# Fitting a nanobody to a charged helical surface

A surface rich in glutamate poses a chemical problem for a binder. Carboxylates are well solvated, so covering them costs energy that new interactions must repay. The site studied here, on a GTP-binding protein from Pseudomonadota (possibly a single domain of it), was mostly helical and mixed glutamates with basic, aromatic and aliphatic side chains. The binder was a 124-residue nanobody.

Target sequence: MIEKHDLHHEFPEHYDRIHELKISNSHFAHLFEEYHSVNREILRIEEGVENTTDEYLEELKKKRLLLKDKLYGIITNT

Starting nanobody: QVQLVESGGGSVQAGGSLRLSCAASGSISDLGAVAWFRQAPGKGREGVAVINLIRHYSDAVKGRFTISQDNAKNTLYLQMNSLKPEDTAMYYCAATRYFIGYSRLFRLDGYDYWGQGTQVTVSS

A model of the two together, with the target as the first chain:
Amino acid sequence: MIEKHDLHHEFPEHYDRIHELKISNSHFAHLFEEYHSVNREILRIEEGVENTTDEYLEELKKKRLLLKDKLYGIITNT
Amino acid sequence: QVQLVESGGGSVQAGGSLRLSCAASGSISDLGAVAWFRQAPGKGREGVAVINLIRHYSDAVKGRFTISQDNAKNTLYLQMNSLKPEDTAMYYCAATRYFIGYSRLFRLDGYDYWGQGTQVTVSS
């Protein structure tokens, strides 16, 4: 199932590398899980399943971008 | 593992102020959420205030209490103003390493690390 902002879709050229890192690098696996959890929360809010403030939603989006940048750094440095 | 130790509890008259501190043995800037809970005599433990990405407050304390953190000192604070007798409780510091969603912010099962508590007593 492909979700909006799914990390494999964000970095399709690194598909195999992401899979390898999830298994072999516990820090990467933790960041990946955090990215996934934050993204699902954003999607639930945007779909109207969960109510919150615009401030919280914007902070979630900033967090998602920060996590994406950290994950990319690991993908390209290892 | 993170260890949490609360301090700053005491007795105060209604309308007064207290500041609680929670010292952490590890970095709190990397935690998914940090929070204050409280438990009044004969009642269940309830959430008071949470920091995850922004500050969140229960309706009972909104406008009177302020949660904050000092990452350099690895310390979480709760500034309690305009205290009422119903604020009498044992206050607990709590934290988790994981992201917790909006609906779980004030739930006990969202938090992995707990302090021993500090007593706050507000007299009429």

All structures and binding outcomes below were computational estimates, and none was measured. Residues are numbered sequentially along each chain, without an antibody numbering scheme.

In the starting model, the nanobody's CDR2 loop gathered around target Y56, with binder L53 also lying against target E59, L60 and K63. CDR3 stretched from target H30 across E41 to the loop residue E50. Each trial made substitutions in the nanobody and was compared with the baseline, the best design up to that point.

## Trial 1: L108→P

Replacing L108 with proline left predicted affinity about the same. Neither residue kept steady contact with the target from this CDR3 position, and the loop apparently tolerated proline's restricted backbone. The baseline retained leucine.

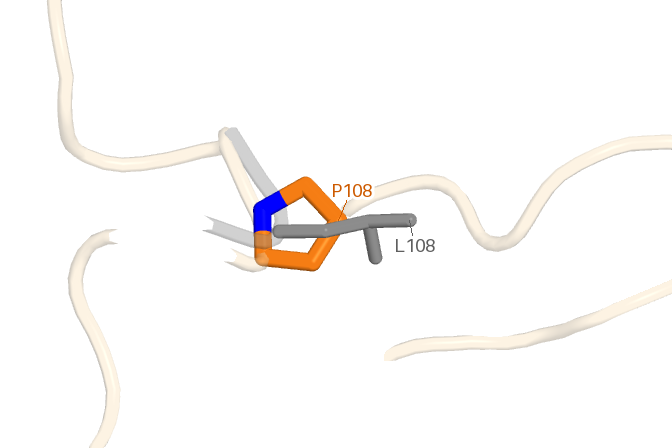
L108→P, with no target residue near enough to draw; close-ups show the old side chain in gray, the new one in orange and target residues in blue. Throughout, dashed lines are the polar contacts of just the one model drawn; the text counts only contacts that most of the models share.

## Trial 2: I54→H

With I54→H, the design came out behind in the prediction. The CDR2 isoleucine had rested against target E55 and Y56, whereas the variant could not be placed reliably. A polar imidazole may have been a poor replacement for a branched hydrocarbon beside the tyrosine ring. Isoleucine stayed.

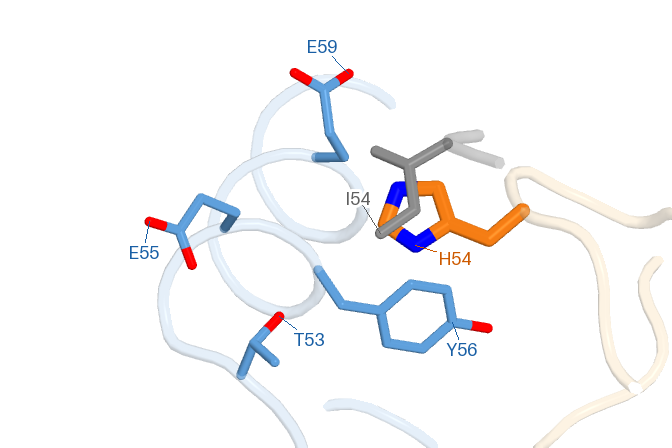
I54→H beside target T53, E55, Y56 and E59.

## Trial 3: I54→D

Aspartate at position 54 lowered predicted affinity and was not kept. Again there was no dependable model of the complex. The substitution removed nonpolar surface and would have put a carboxylate near target E55 and E59, so both lost packing and repulsion were plausible causes.

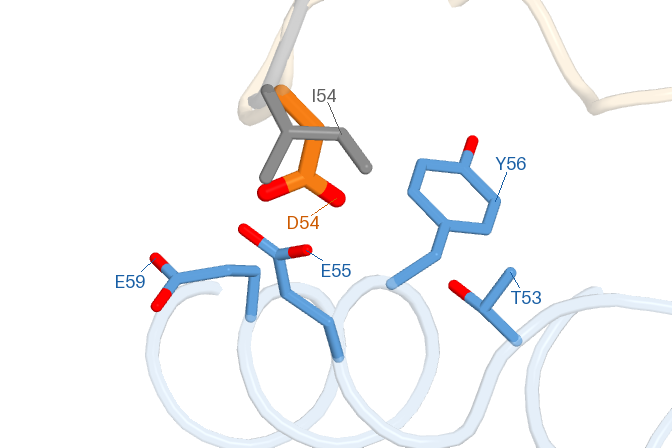
I54→D, laid onto the earlier design's pose, with target T53, E55, Y56 and E59.

## Trial 4: G32→R

The modelled interaction got stronger with G32→R. Glycine in CDR1 had made no lasting contact, but arginine reached target E34, lay against it and formed a salt bridge. Binder Y102 also gained packing against target T52. These additions presumably outweighed the arginine's closeness to the like charge of target K63. This design became the baseline.

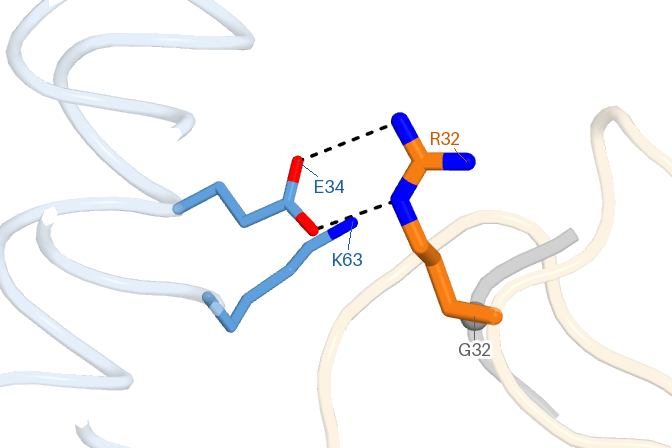
G32→R with target E34 and K63.

## Trial 5: N52→M

N52→M made little difference to the prediction. The CDR2 asparagine had hydrogen-bonded to target Y56, while methionine only grazed it. That bond may have contributed little overall, as can happen when water offers an equally good partner. The baseline kept N52.

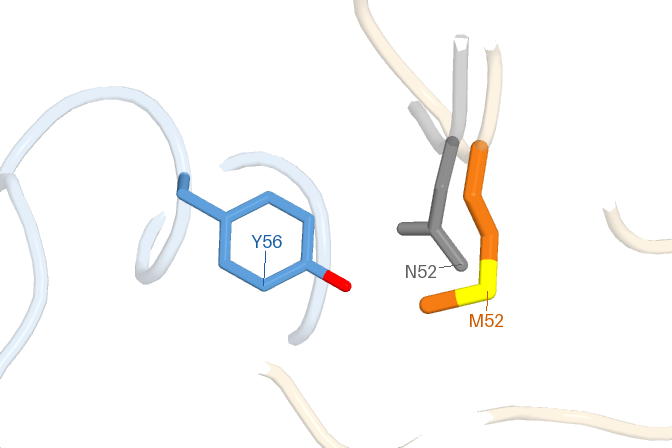
N52→M next to target Y56.

## Trial 6: Y98→N

The Y98→N variant ranked about level with the baseline and was set aside. Tyrosine in CDR3 had leaned on target H30, which the smaller asparagine scarcely reached. Ring packing at this end of the site therefore seemed dispensable.

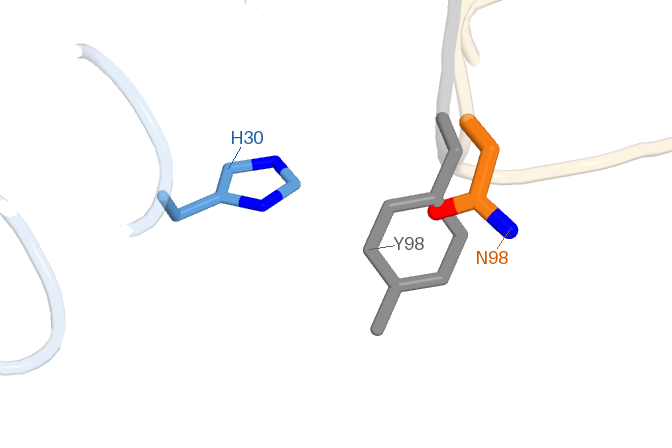
Y98→N next to target H30.

## Trial 7: Y98→P and F99→G

Together, Y98→P and F99→G were expected to hurt binding, and neither was kept. Proline lost touch with target H30. Binder F99 had covered target S37, V38, E41 and L60, whereas glycine merely brushed S37. Farther away, binder I54 lost its packing on target Y56, and binder S103 its hydrogen bond to target E50.

Given trial 6, removal of the phenylalanine ring was the likelier cause. However, proline could also have distorted the loop, and the two effects were not separated.

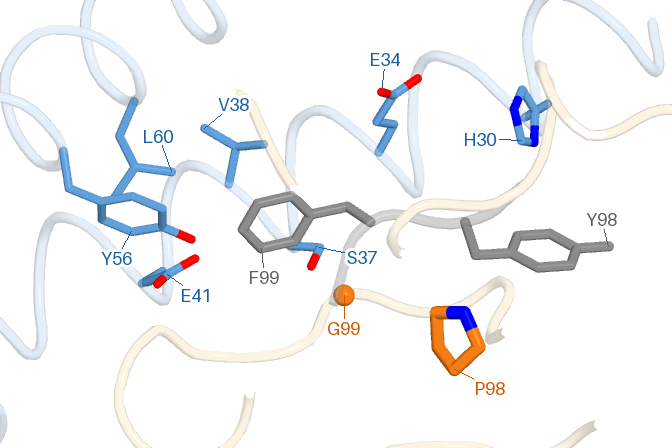
Y98→P and F99→G with target H30, E34, S37, V38, E41, Y56 and L60.

## Trial 8: R32→K and Y102→P

Predicted affinity fell sharply when R32→K was combined with Y102→P, and the pair was discarded. No trustworthy pose emerged. In the baseline, binder Y102 packed against target T52 and Y56 and made a backbone hydrogen bond to target E41. Proline lacks both the ring and a backbone NH, whereas lysine preserves the charge with which R32 paired with target E34. Chemistry thus pointed to position 102, although this trial could not assign the loss.

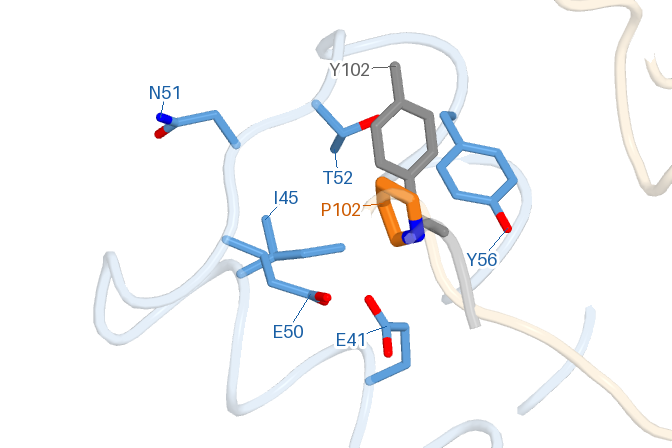
Y102→P among target E41, I45, E50, N51, T52 and Y56.

## Trial 9: I54→R

I54→R ranked far worse, so isoleucine remained. The variant had no reliable placement on the target, even though a positive charge might seem suited to nearby target E55 and E59. With histidine, aspartate and arginine all behind, the simplest inference was that this position needed nonpolar packing more than charge of either sign.

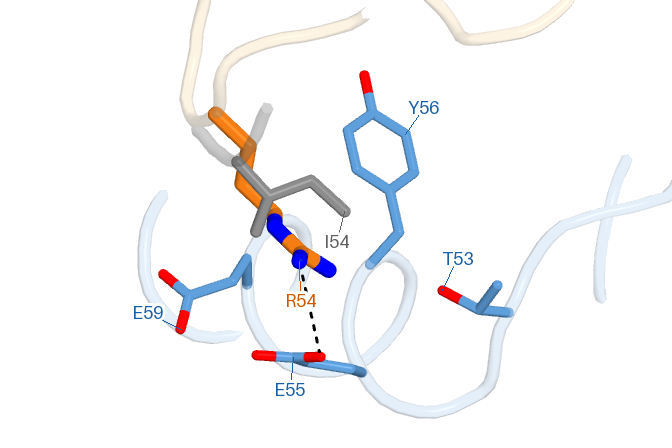
I54→R beside target T53, E55, Y56 and E59.

## Trial 10: Y102→R

Arginine in place of Y102 made the modelled interaction much weaker and was rejected. The contacts with target E41, T52 and Y56 gave way to an uncertain pose. Unlike proline, arginine could in principle have kept the backbone hydrogen bond, which suggested that the tyrosine side chain itself mattered.

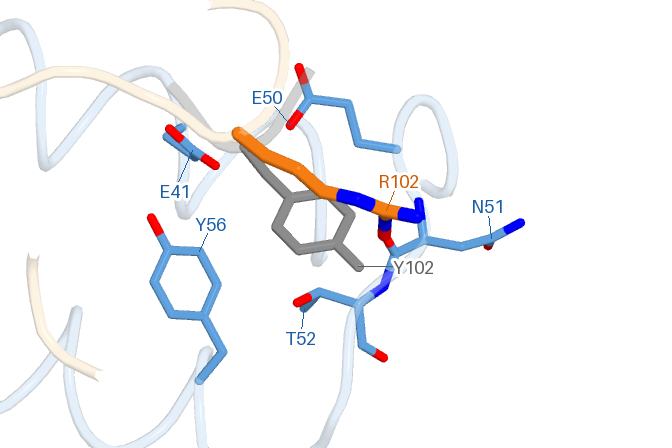
Y102→R among target E41, E50, N51, T52 and Y56.

## Trial 11: R32→E

Reversing the charge with R32→E left predicted affinity essentially unchanged. Arginine had paired with target E34 while sitting near target K63. Glutamate did the converse, forming a salt bridge with K63 while sitting near E34. Either sign apparently found one partner and one unfavorable neighbor. The baseline kept arginine.

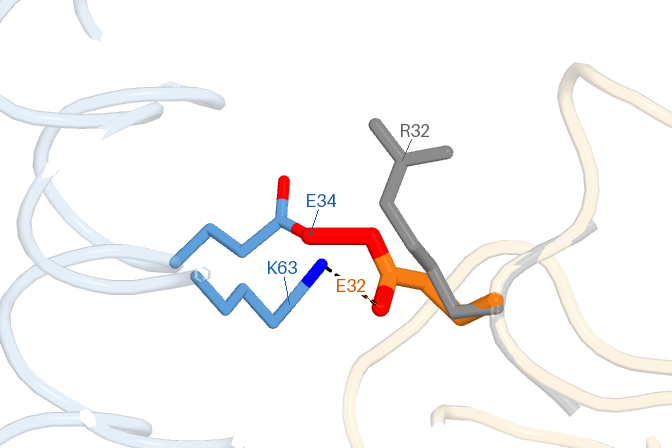
R32→E between target E34 and K63.

## Trial 12: R32→G and T96→G

The combination of R32→G and T96→G came out behind in the prediction and was dropped. Its pose was too uncertain to interpret. Restoring glycine at 32 removed the side chain that paired with target E34, so a decline agreed with trial 4. T96 had made no steady target contact, but glycine there might also have loosened the base of CDR3.

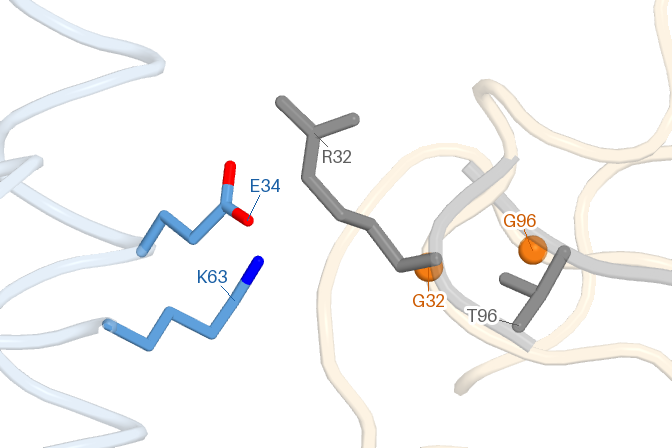
R32→G and T96→G, with target E34 and K63.

## Trial 13: H56→W

H56→W was expected neither to help nor to hurt. Both rings packed from CDR2 against the target's Y56. With tryptophan, binder Y102 lost its packing on target T52 and Y56, and binder S103 its hydrogen bond to target E50. The contacts did not explain why these losses cost so little. Histidine was retained.

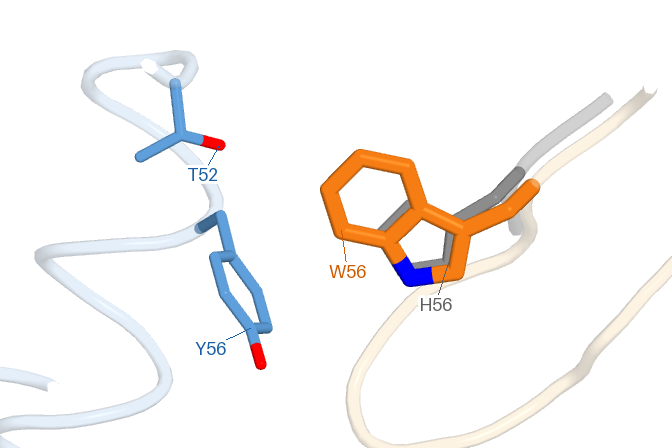
Binder H56→W with target T52 and Y56.

## Trial 14: G101→Y

Predicted affinity rose with G101→Y. The CDR3 glycine had only skimmed target E41, while tyrosine lay against both S37 and E41. A broad ring can cover the methylene groups of polar side chains without adding charge, which probably suited this stretch of helix. Y101 joined R32 in the new baseline.

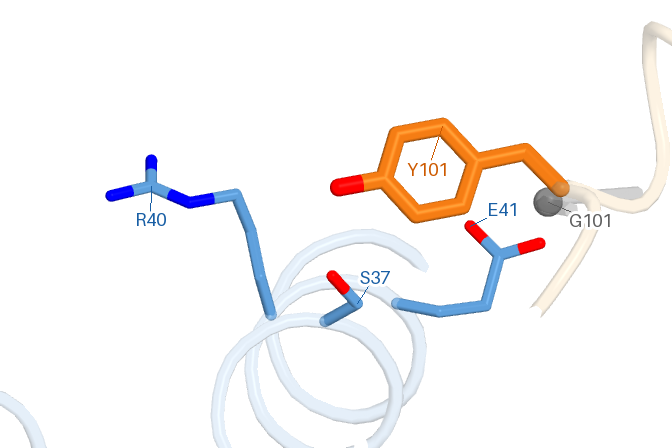
G101→Y with target S37, R40 and E41.

## Trial 15: F99→H and R107→S

The design carrying F99→H and R107→S came out ahead in the prediction. Histidine preserved the packing on target S37 and V38, gave up L60, and hydrogen-bonded to E41, against which phenylalanine had only packed. Binder Y101 gained contact with target R44, while binder S103 lost a backbone hydrogen bond to target E50.

A ring able to donate a hydrogen bond to the carboxylate offered a plausible explanation. Still, although neither residue at 107 held any target contact, an indirect effect could not be excluded. Both substitutions entered the baseline.

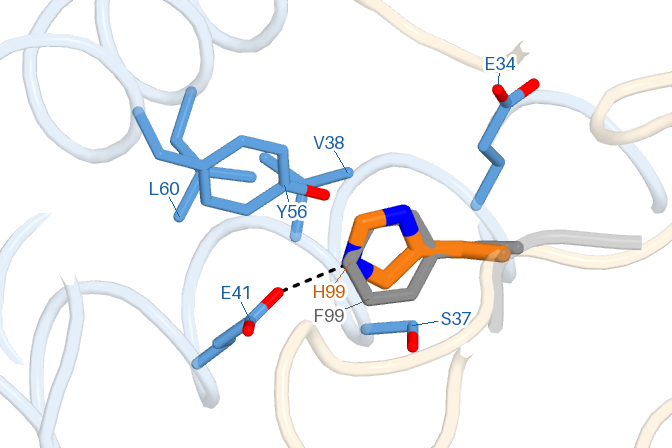
F99→H with target E34, S37, V38, E41, Y56 and L60.

## Trial 16: R32→G and H99→F

Reverting two positions, with R32→G and H99→F, weakened the modelled interaction. The salt bridge to target E34 and the hydrogen bond from position 99 to target E41 both disappeared. Phenylalanine regained target L60, binder Y101 shifted its packing from target R44 to S37, and binder S103 recovered its backbone bond to target E50. These gains apparently fell short, though the cost could not be divided between the reversions. The baseline stood.

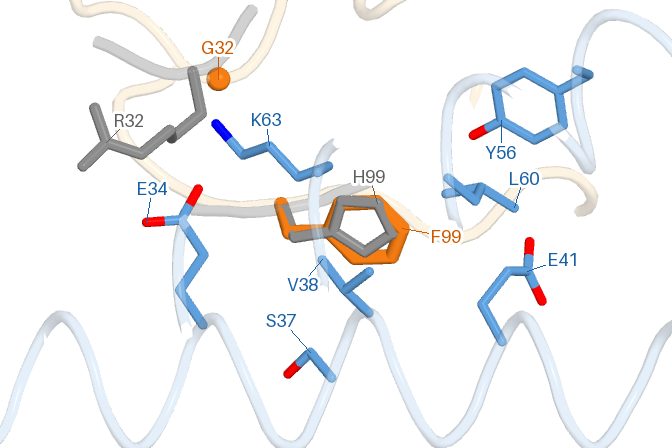
R32→G and H99→F with target E34, S37, V38, E41, Y56, L60 and K63.

## Trial 17: I54→L and Y98→K

With I54→L and Y98→K, predicted affinity held roughly steady, and neither substitution was adopted. Leucine reproduced the packing that isoleucine now made on target E55, Y56 and E59, consistent with a preference for an aliphatic side chain. Lysine let go of target H30, again suggesting that this ring contact mattered little.

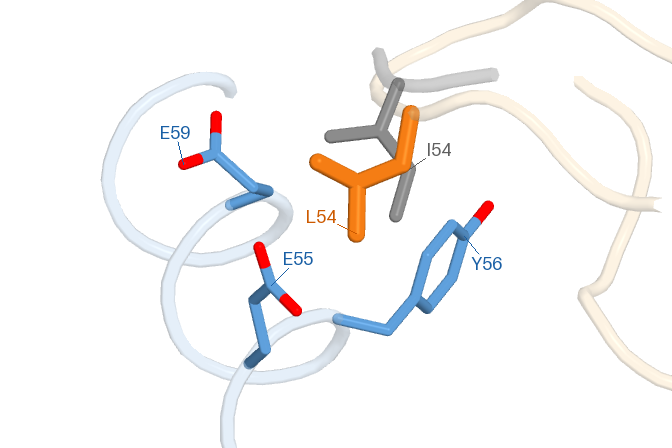
I54→L beside target E55, Y56 and E59.

## Trial 18: Y98→I and Y101→D

Y98→I together with Y101→D ranked far worse and was not carried forward. Isoleucine lost contact with target H30. Aspartate still touched target E41 and formed a salt bridge with R44, but it brought negative charge close to both E41 and E50. Binder S103 also lost its hydrogen bond to target E50. Because position 98 had tolerated other side chains, repulsion and loss of the ring at 101 were the likelier causes, though Y101→D was not tested alone.

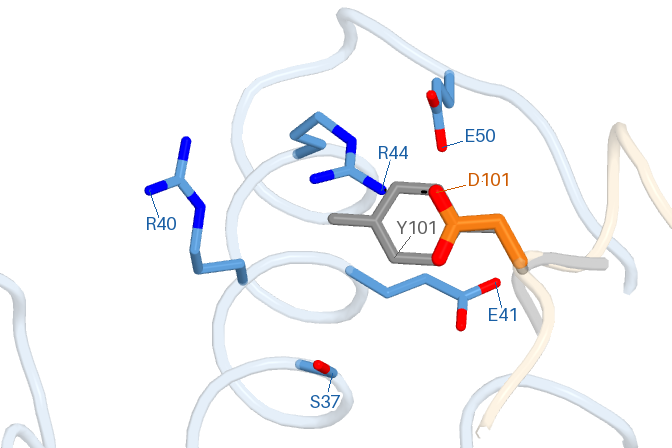
Y101→D with target S37, R40, E41, R44 and E50.

## Trial 19: R97→K

The prediction barely moved with R97→K. Both CDR3 residues hydrogen-bonded to target H30 through the backbone, an interaction that a conservative side-chain exchange could readily preserve. The baseline kept arginine.

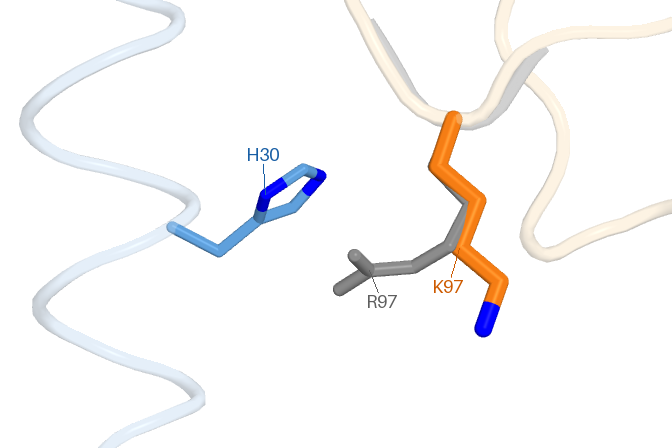
R97→K next to target H30.

## The resulting design

The best design was the one from trial 15, carrying G32→R, F99→H, G101→Y and R107→S. It ranked far better than the starting nanobody in the prediction, and its modelled interface was of moderate confidence.

Final nanobody: QVQLVESGGGSVQAGGSLRLSCAASGSISDLRAVAWFRQAPGKGREGVAVINLIRHYSDAVKGRFTISQDNAKNTLYLQMNSLKPEDTAMYYCAATRYHIYYSRLFSLDGYDYWGQGTQVTVSS

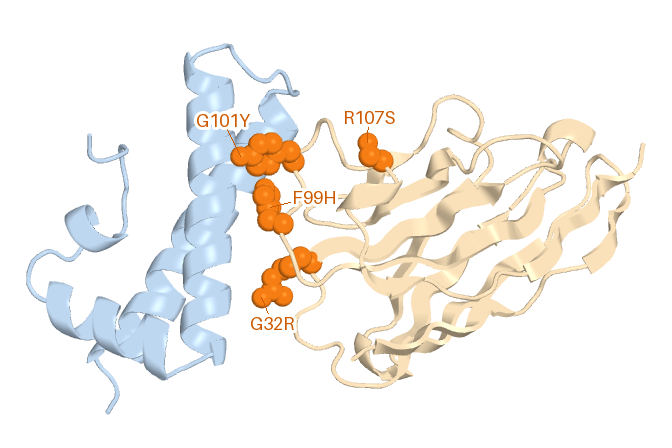
The whole final complex, with the target in pale blue, the binder in pale orange and side chains that differ from the start as orange spheres.

## What the target asked of a binder

Around target Y56, the predictions favored an aliphatic side chain at binder position 54, either isoleucine or leucine, and tyrosine at 102. Binder L53 also packed broadly there but was never varied. Along the helix bearing target S37, V38, E41 and R44, they favored rings: tyrosine at 101 and, with the caveat that it arrived alongside S107, a hydrogen-bonding histidine at 99. At binder position 32 they favored a charged side chain reaching target E34 or K63, with either sign serving about equally. Binder positions 52, 56, 97, 98 and 108 each tolerated some change.

The predictions argued against polar or charged residues at 54 and against arginine at 102. Less directly, through paired substitutions, they argued against glycine at 99, aspartate at 101 and proline at 102. Despite the site's many glutamates, they favored keeping close-fitting aliphatic and aromatic side chains on the surface and adding charge where a previously idle position could reach a partner.